Engineer: The target is barrier-to-autointegration factor-like protein from the naked mole-rat, Heterocephalus glaber, and the binder is a nanobody.

Target sequence: MVTLGGPGGTKDMEPMSPGLRAFLSEPMGEKDVCWVDGVSRELAVNLVAKGFSKAYILLGQFLLMHKDEDEFQKWLIDCCGATECEARRSTTCLKEWCTCFL

Starting nanobody: QVKLEESGGGSVQTGGSLRLTCAASGRTSSIFFVGWFRQAPGKEREFVSGILLENGNTGYADSVKGRFTISRDNAKNTVDLQMNSLKPEDTAIYYCAAYGFSYDDGRESIKIYWGQGTQVTVSS

What does the site look like?

Analyst: It is largely helical and hydrophobic, with target Tyr56, Leu63, Leu64 and Trp97 beside a loop running from Glu26 to Glu30. Nanobody numbering is simply sequential. All structures and shifts in binding here come from computation, not measurement.

Engineer: With that nanobody as parent, what does p.Phe33Met/p.Phe101Tyr do in CDR1 and CDR3?

Analyst: The variant is predicted to bind far worse. Met33 keeps target Leu63 and Leu64 and adds Gly60. Tyr101 hydrogen-bonds to the target's Gly29 backbone but leaves Tyr56. Lost aromatic packing may be the cost, though neither change is isolated.

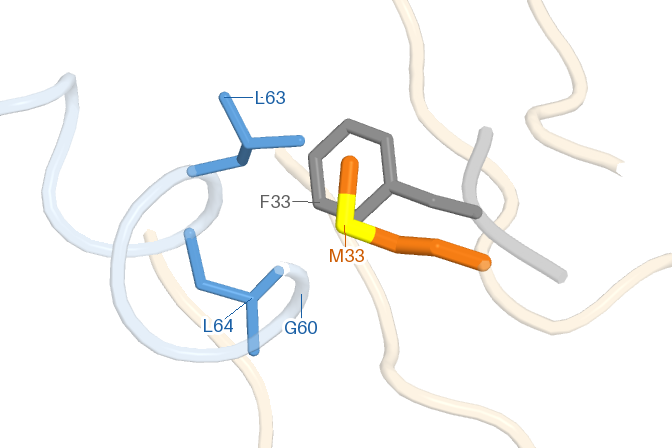
The p.Phe33Met change, old side chain gray and new orange, with target Gly60, Leu63 and Leu64 in blue. Dashes in these pictures mark polar contacts in a single prediction; the text follows the consensus of the predictions, so the two can differ.

Engineer: And p.Phe33Met/p.Asn57His, which brings in CDR2?

Analyst: It is expected to be a much weaker binder. His57 loses asparagine's hydrogen bond to target Gln61, the pose shifts, and CDR3 loses contacts with target Gly29 and Leu102.

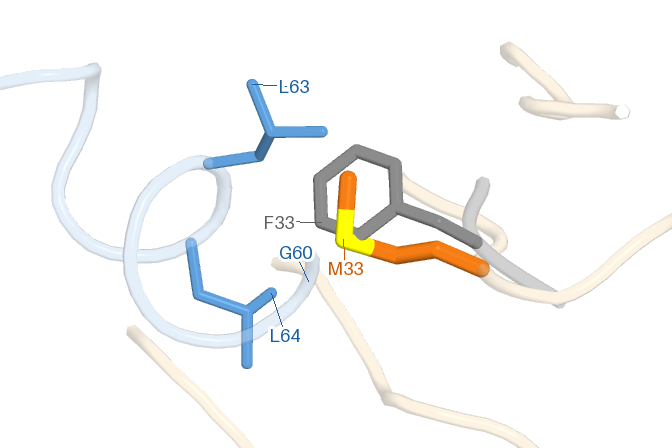
The p.Phe33Met change beside target Gly60, Leu63 and Leu64.

Engineer: What about p.Leu52Tyr/p.Phe101Ile, in CDR2 and CDR3?

Analyst: By the score it is far inferior. The parent's Leu52 lies against target Gly60 and Leu64, where tyrosine may be too bulky, but the variant has no reliable pose to check that against.

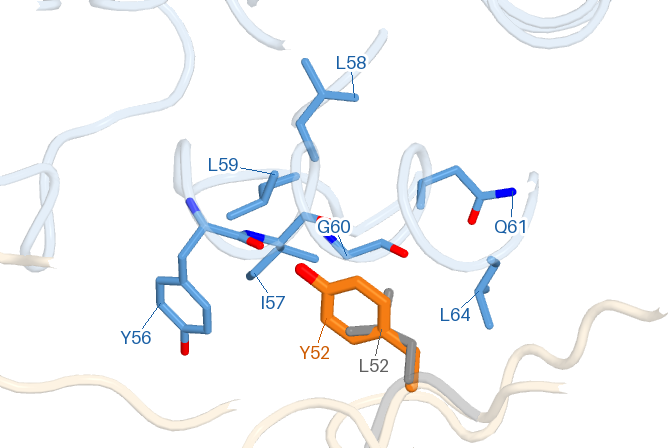
The p.Leu52Tyr change, overlaid on the parent's pose, near target Gly60, Gln61 and Leu64.

Engineer: And p.Gly59Leu/p.Phe101His, in the same loops?

Analyst: Predicted binding is far worse. Leucine adds bulk where glycine grazes target Leu64, and histidine replaces the ring against target Gly29 and Tyr56 with a more polar one. The new contacts are too uncertain to interpret.

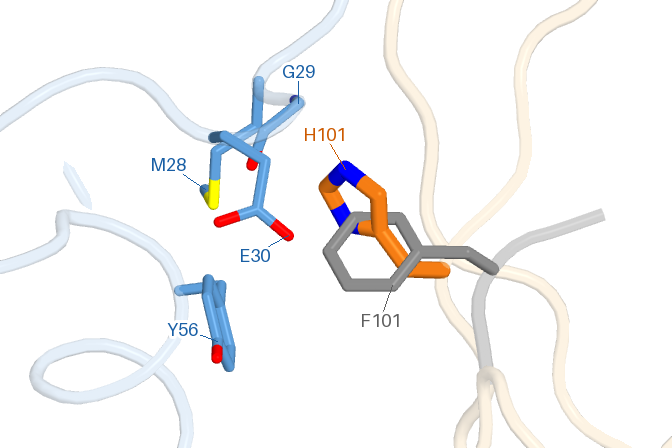
The p.Phe101His change, overlaid on the parent's pose, near target Gly29, Glu30 and Tyr56.

Engineer: What if both positions become positive, with p.Gly59Arg/p.Phe101Lys?

Analyst: A much weaker binder is expected. Arg59 forms a salt bridge with target Glu71, and Lys101 another with Glu30. However, binder Leu52 leaves target Leu64, while binder Tyr99 and Ile112 leave Leu102. The charge pairs apparently cannot repay the lost hydrophobic packing.

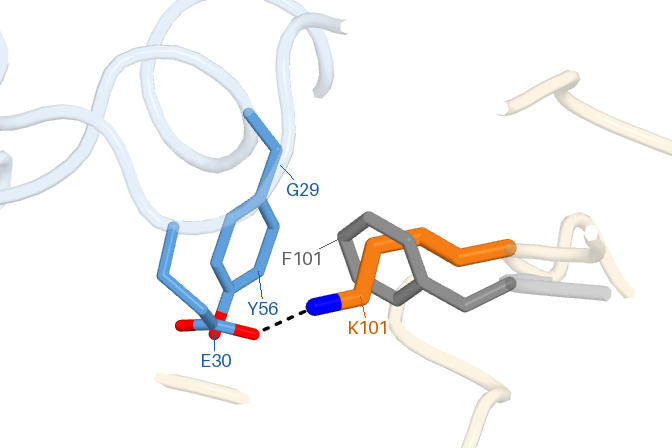
The p.Phe101Lys change with target Gly29, Glu30 and Tyr56.

Engineer: How does p.Phe32Leu/p.Gly59Asn fare?

Analyst: It is far inferior by the score. CDR1 gives up the ring that rests on target Tyr56, and position 59 gains a side chain. Without a dependable pose, the cause stays open.

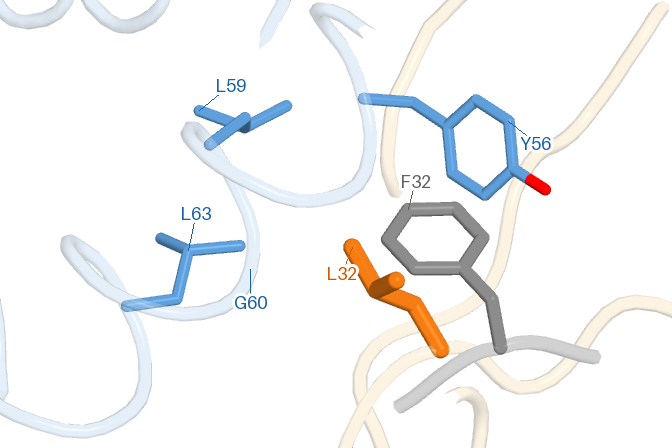
The p.Phe32Leu change with target Tyr56, Leu59, Gly60 and Leu63.

Engineer: What about p.Glu54Met alone, in CDR2?

Analyst: It is predicted to bind worse. Glutamate hydrogen-bonds to target Tyr56 and touches Ile57. Methionine lies against both without the bond, and its flexible chain may be a poor substitute here.

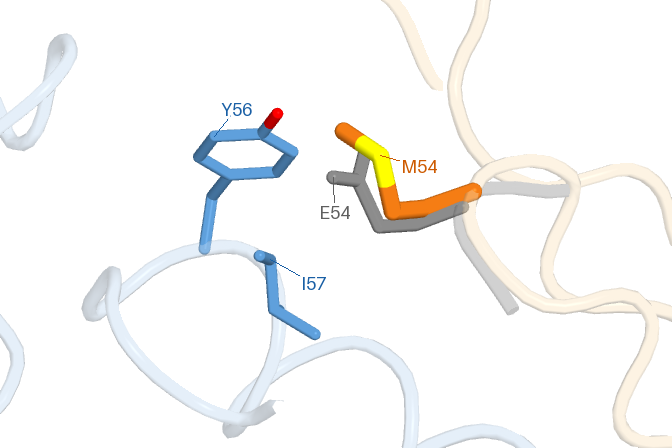
The p.Glu54Met change beside target Tyr56 and Ile57.

Engineer: And p.Asn55Tyr/p.Glu108Asn, in CDR2 and CDR3?

Analyst: This is expected to be a stronger binder, and it becomes the parent. Position 55 goes from brushing target Phe52 to resting on Gly51 and Ile57. Asn108 settles against target Gly29, where glutamate only skims the loop. Meanwhile, binder Leu52 and Glu54 lose target Leu64 and Ile57, respectively.

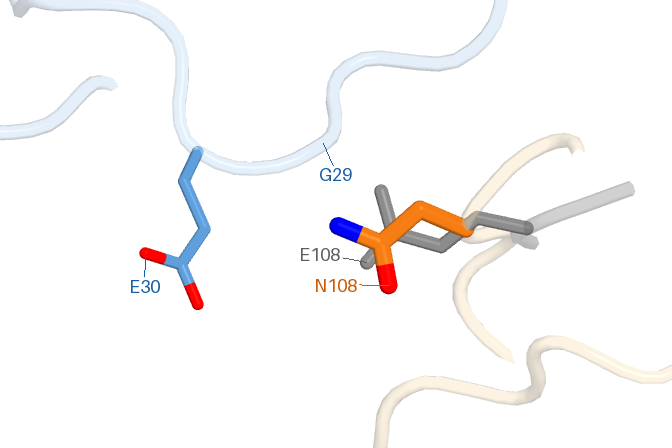
The p.Glu108Asn change with target Gly29 and Glu30.

Engineer: What does the reversal p.Tyr55Asn do?

Analyst: It is superior by the score and is carried forward. Tyrosine's contacts go, but binder Leu52 and Glu54 recover theirs. Only p.Glu108Asn now differs from the start, so it earns the credit, plausibly for removing a negative charge near target Glu30.

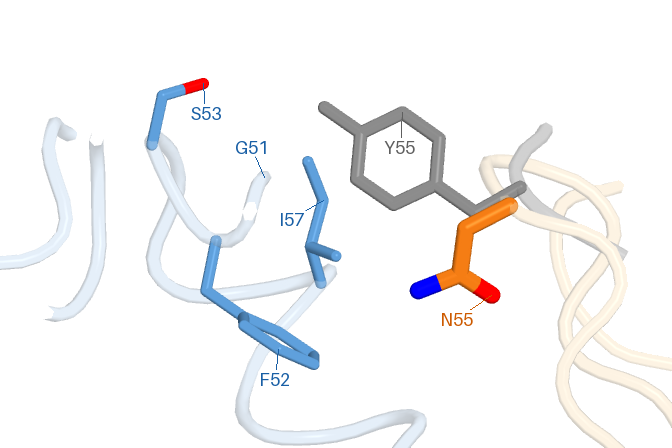
The p.Tyr55Asn change near target Gly51, Phe52 and Ile57.

Engineer: How about p.Ile110Trp in CDR3?

Analyst: The variant is predicted to bind much worse. Tryptophan keeps isoleucine's contacts with target Met28 and Trp97 and adds Tyr56 and Leu59, but binder Phe101 loses target Tyr56. The large ring seems to crowd out its neighbour.

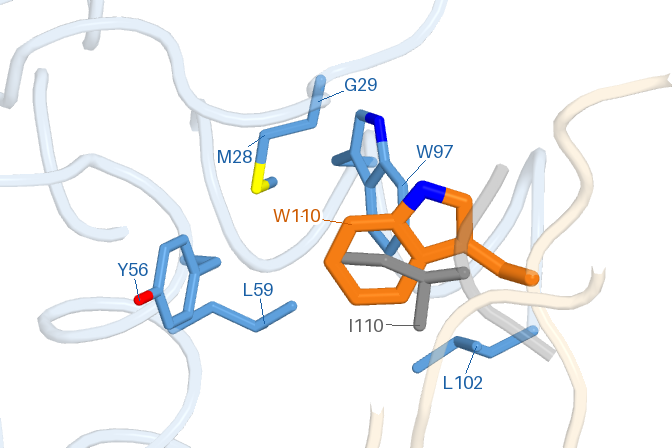
The p.Ile110Trp change among target Met28, Tyr56, Leu59 and Trp97.

Engineer: And next door, p.Ser109Thr?

Analyst: Predicted binding is about the same, so the parent stays. Threonine rests on target Pro27, which serine hardly reaches, and binder Asn108 gains a backbone-to-backbone hydrogen bond with target Gly29, without evident benefit.

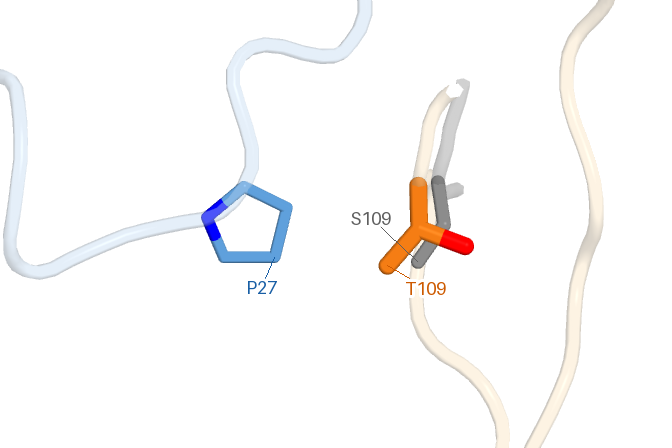
The p.Ser109Thr change beside target Pro27.

Engineer: What about p.Ile51Tyr/p.Ser109His?

Analyst: It is predicted to bind better and becomes the parent. His109 lies against target Pro27, while Tyr51 in CDR2, like isoleucine, only grazes target Leu64. A ring against proline may help, but threonine reaches Pro27 without a gain, and Tyr51 could act indirectly. Neither change can take sole credit.

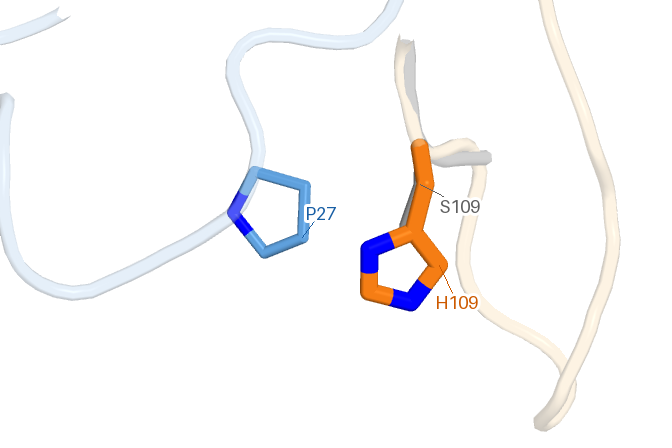
The p.Ser109His change beside target Pro27.

Engineer: On that parent, what does p.Gly59Asn/p.Phe101Ser do?

Analyst: It is expected to be a far weaker binder. Asn59 hydrogen-bonds to the backbone of target Leu64, but binder Phe47 and Leu52 lose that leucine. Ser101 holds no lasting contact, whereas phenylalanine covers target Gly29, Glu30 and Tyr56. Both parts of the interface appear to suffer.

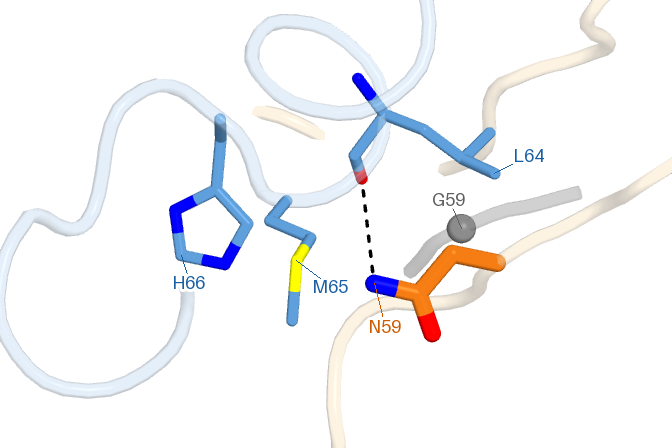
The p.Gly59Asn change with target Leu64, Met65 and His66.

Engineer: And p.Leu52Gln?

Analyst: By the score it is about level, and it is not kept. Glutamine retains target Gly60, leaves Leu64 and hydrogen-bonds to the backbone at Ile57 and Gln61. Binder Asn57 loses its own bond to Gln61, so gains and losses may cancel.

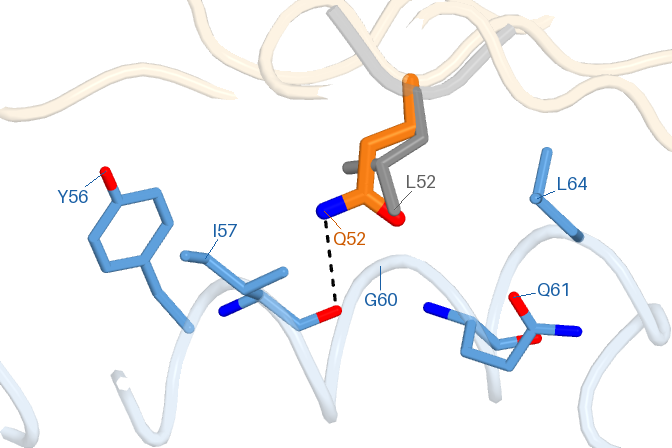
The p.Leu52Gln change among target Ile57, Gly60, Gln61 and Leu64.

Engineer: How does p.Glu54Ile compare?

Analyst: It is predicted to bind about as well, leaving the parent in place. Isoleucine keeps target Ile57 but loses the hydrogen bond to Tyr56. Losing that bond is therefore unlikely to explain methionine's result alone, and side-chain shape may matter.

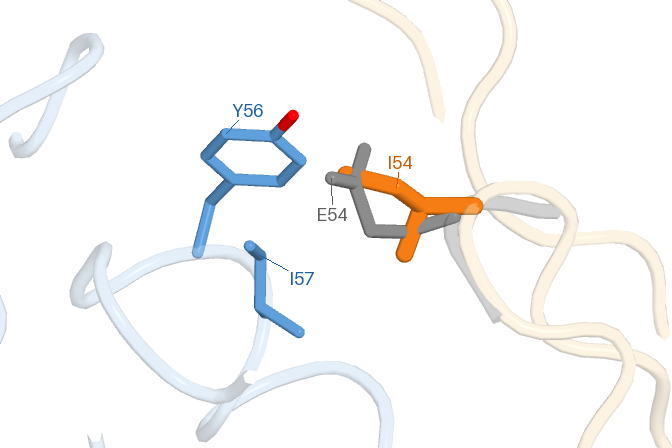
The p.Glu54Ile change beside target Tyr56 and Ile57.

Engineer: What about p.Asn57Phe?

Analyst: Expected binding is essentially unchanged, and the parent stays. The ring meets target Phe52, perhaps offsetting the lost hydrogen bonds from binder Asn57 to target Gln61 and from binder Glu54 to target Tyr56.

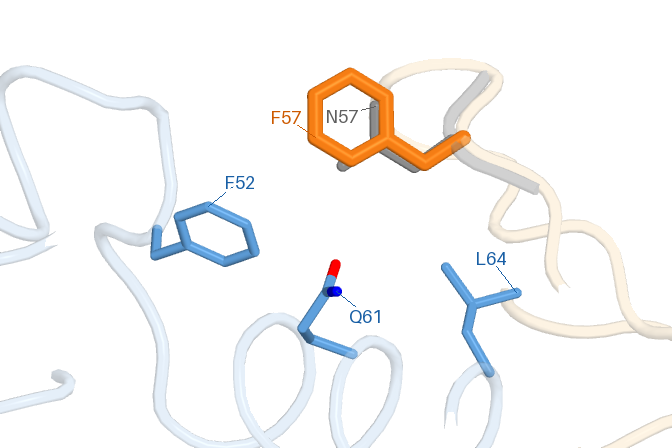
The p.Asn57Phe change with target Phe52, Gln61 and Leu64.

Engineer: And p.Phe33Tyr/p.Gly59Asp?

Analyst: That variant is far inferior by the score. The nanobody sits differently, with position 33 leaving target Gly60, Leu63 and Leu64 for Val48 and Ala49, and Asp59 just brushing Ala49. A hydroxyl and a charge may be unwelcome at the original hydrophobic patch.

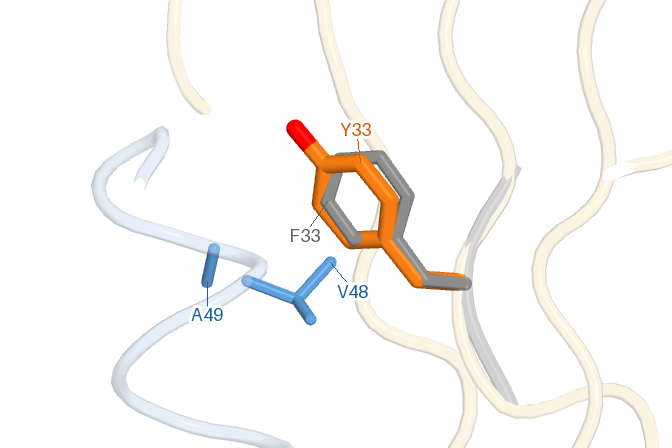
The p.Phe33Tyr change, with the parent overlaid on the new pose, near target Val48 and Ala49.

Engineer: Which design is best overall?

Analyst: The one carrying p.Ile51Tyr/p.Glu108Asn/p.Ser109His. It is predicted to bind far better than the start, with a confidently modelled interface.

Its sequence: QVKLEESGGGSVQTGGSLRLTCAASGRTSSIFFVGWFRQAPGKEREFVSGYLLENGNTGYADSVKGRFTISRDNAKNTVDLQMNSLKPEDTAIYYCAAYGFSYDDGRNHIKIYWGQGTQVTVSS

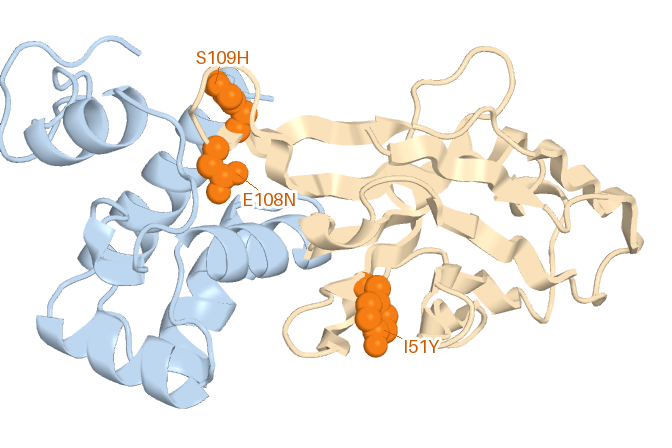
The whole final complex, target pale blue and binder pale orange, with side chains that differ from the start as orange spheres.

Engineer: So what does this target want from a binder?

Analyst: The predictions favor a closely fitted hydrophobic core. Binder Phe32 and Phe101 meet target Tyr56, while binder Phe33, Leu52 and framework Phe47 surround target Leu64. Binder Tyr99 and Ile112 cover target Leu102, and binder Ile110 fits against target Met28 and Trp97.

Along the target's acidic loop, they favor neutral asparagine at binder position 108, plus His109 when paired with Tyr51. CDR2 allows some latitude, tolerating Gln52, Ile54 or Phe57 individually.

They disfavor Trp110, Met54 and Tyr55 in the binder. Every variant replacing its Phe32, Phe33, Gly59 or Phe101 is also predicted to bind far worse, although those changes always come in pairs, so individual blame is uncertain. In general, the predictions favor preserving the core packing over adding salt bridges or bulk that disturb it.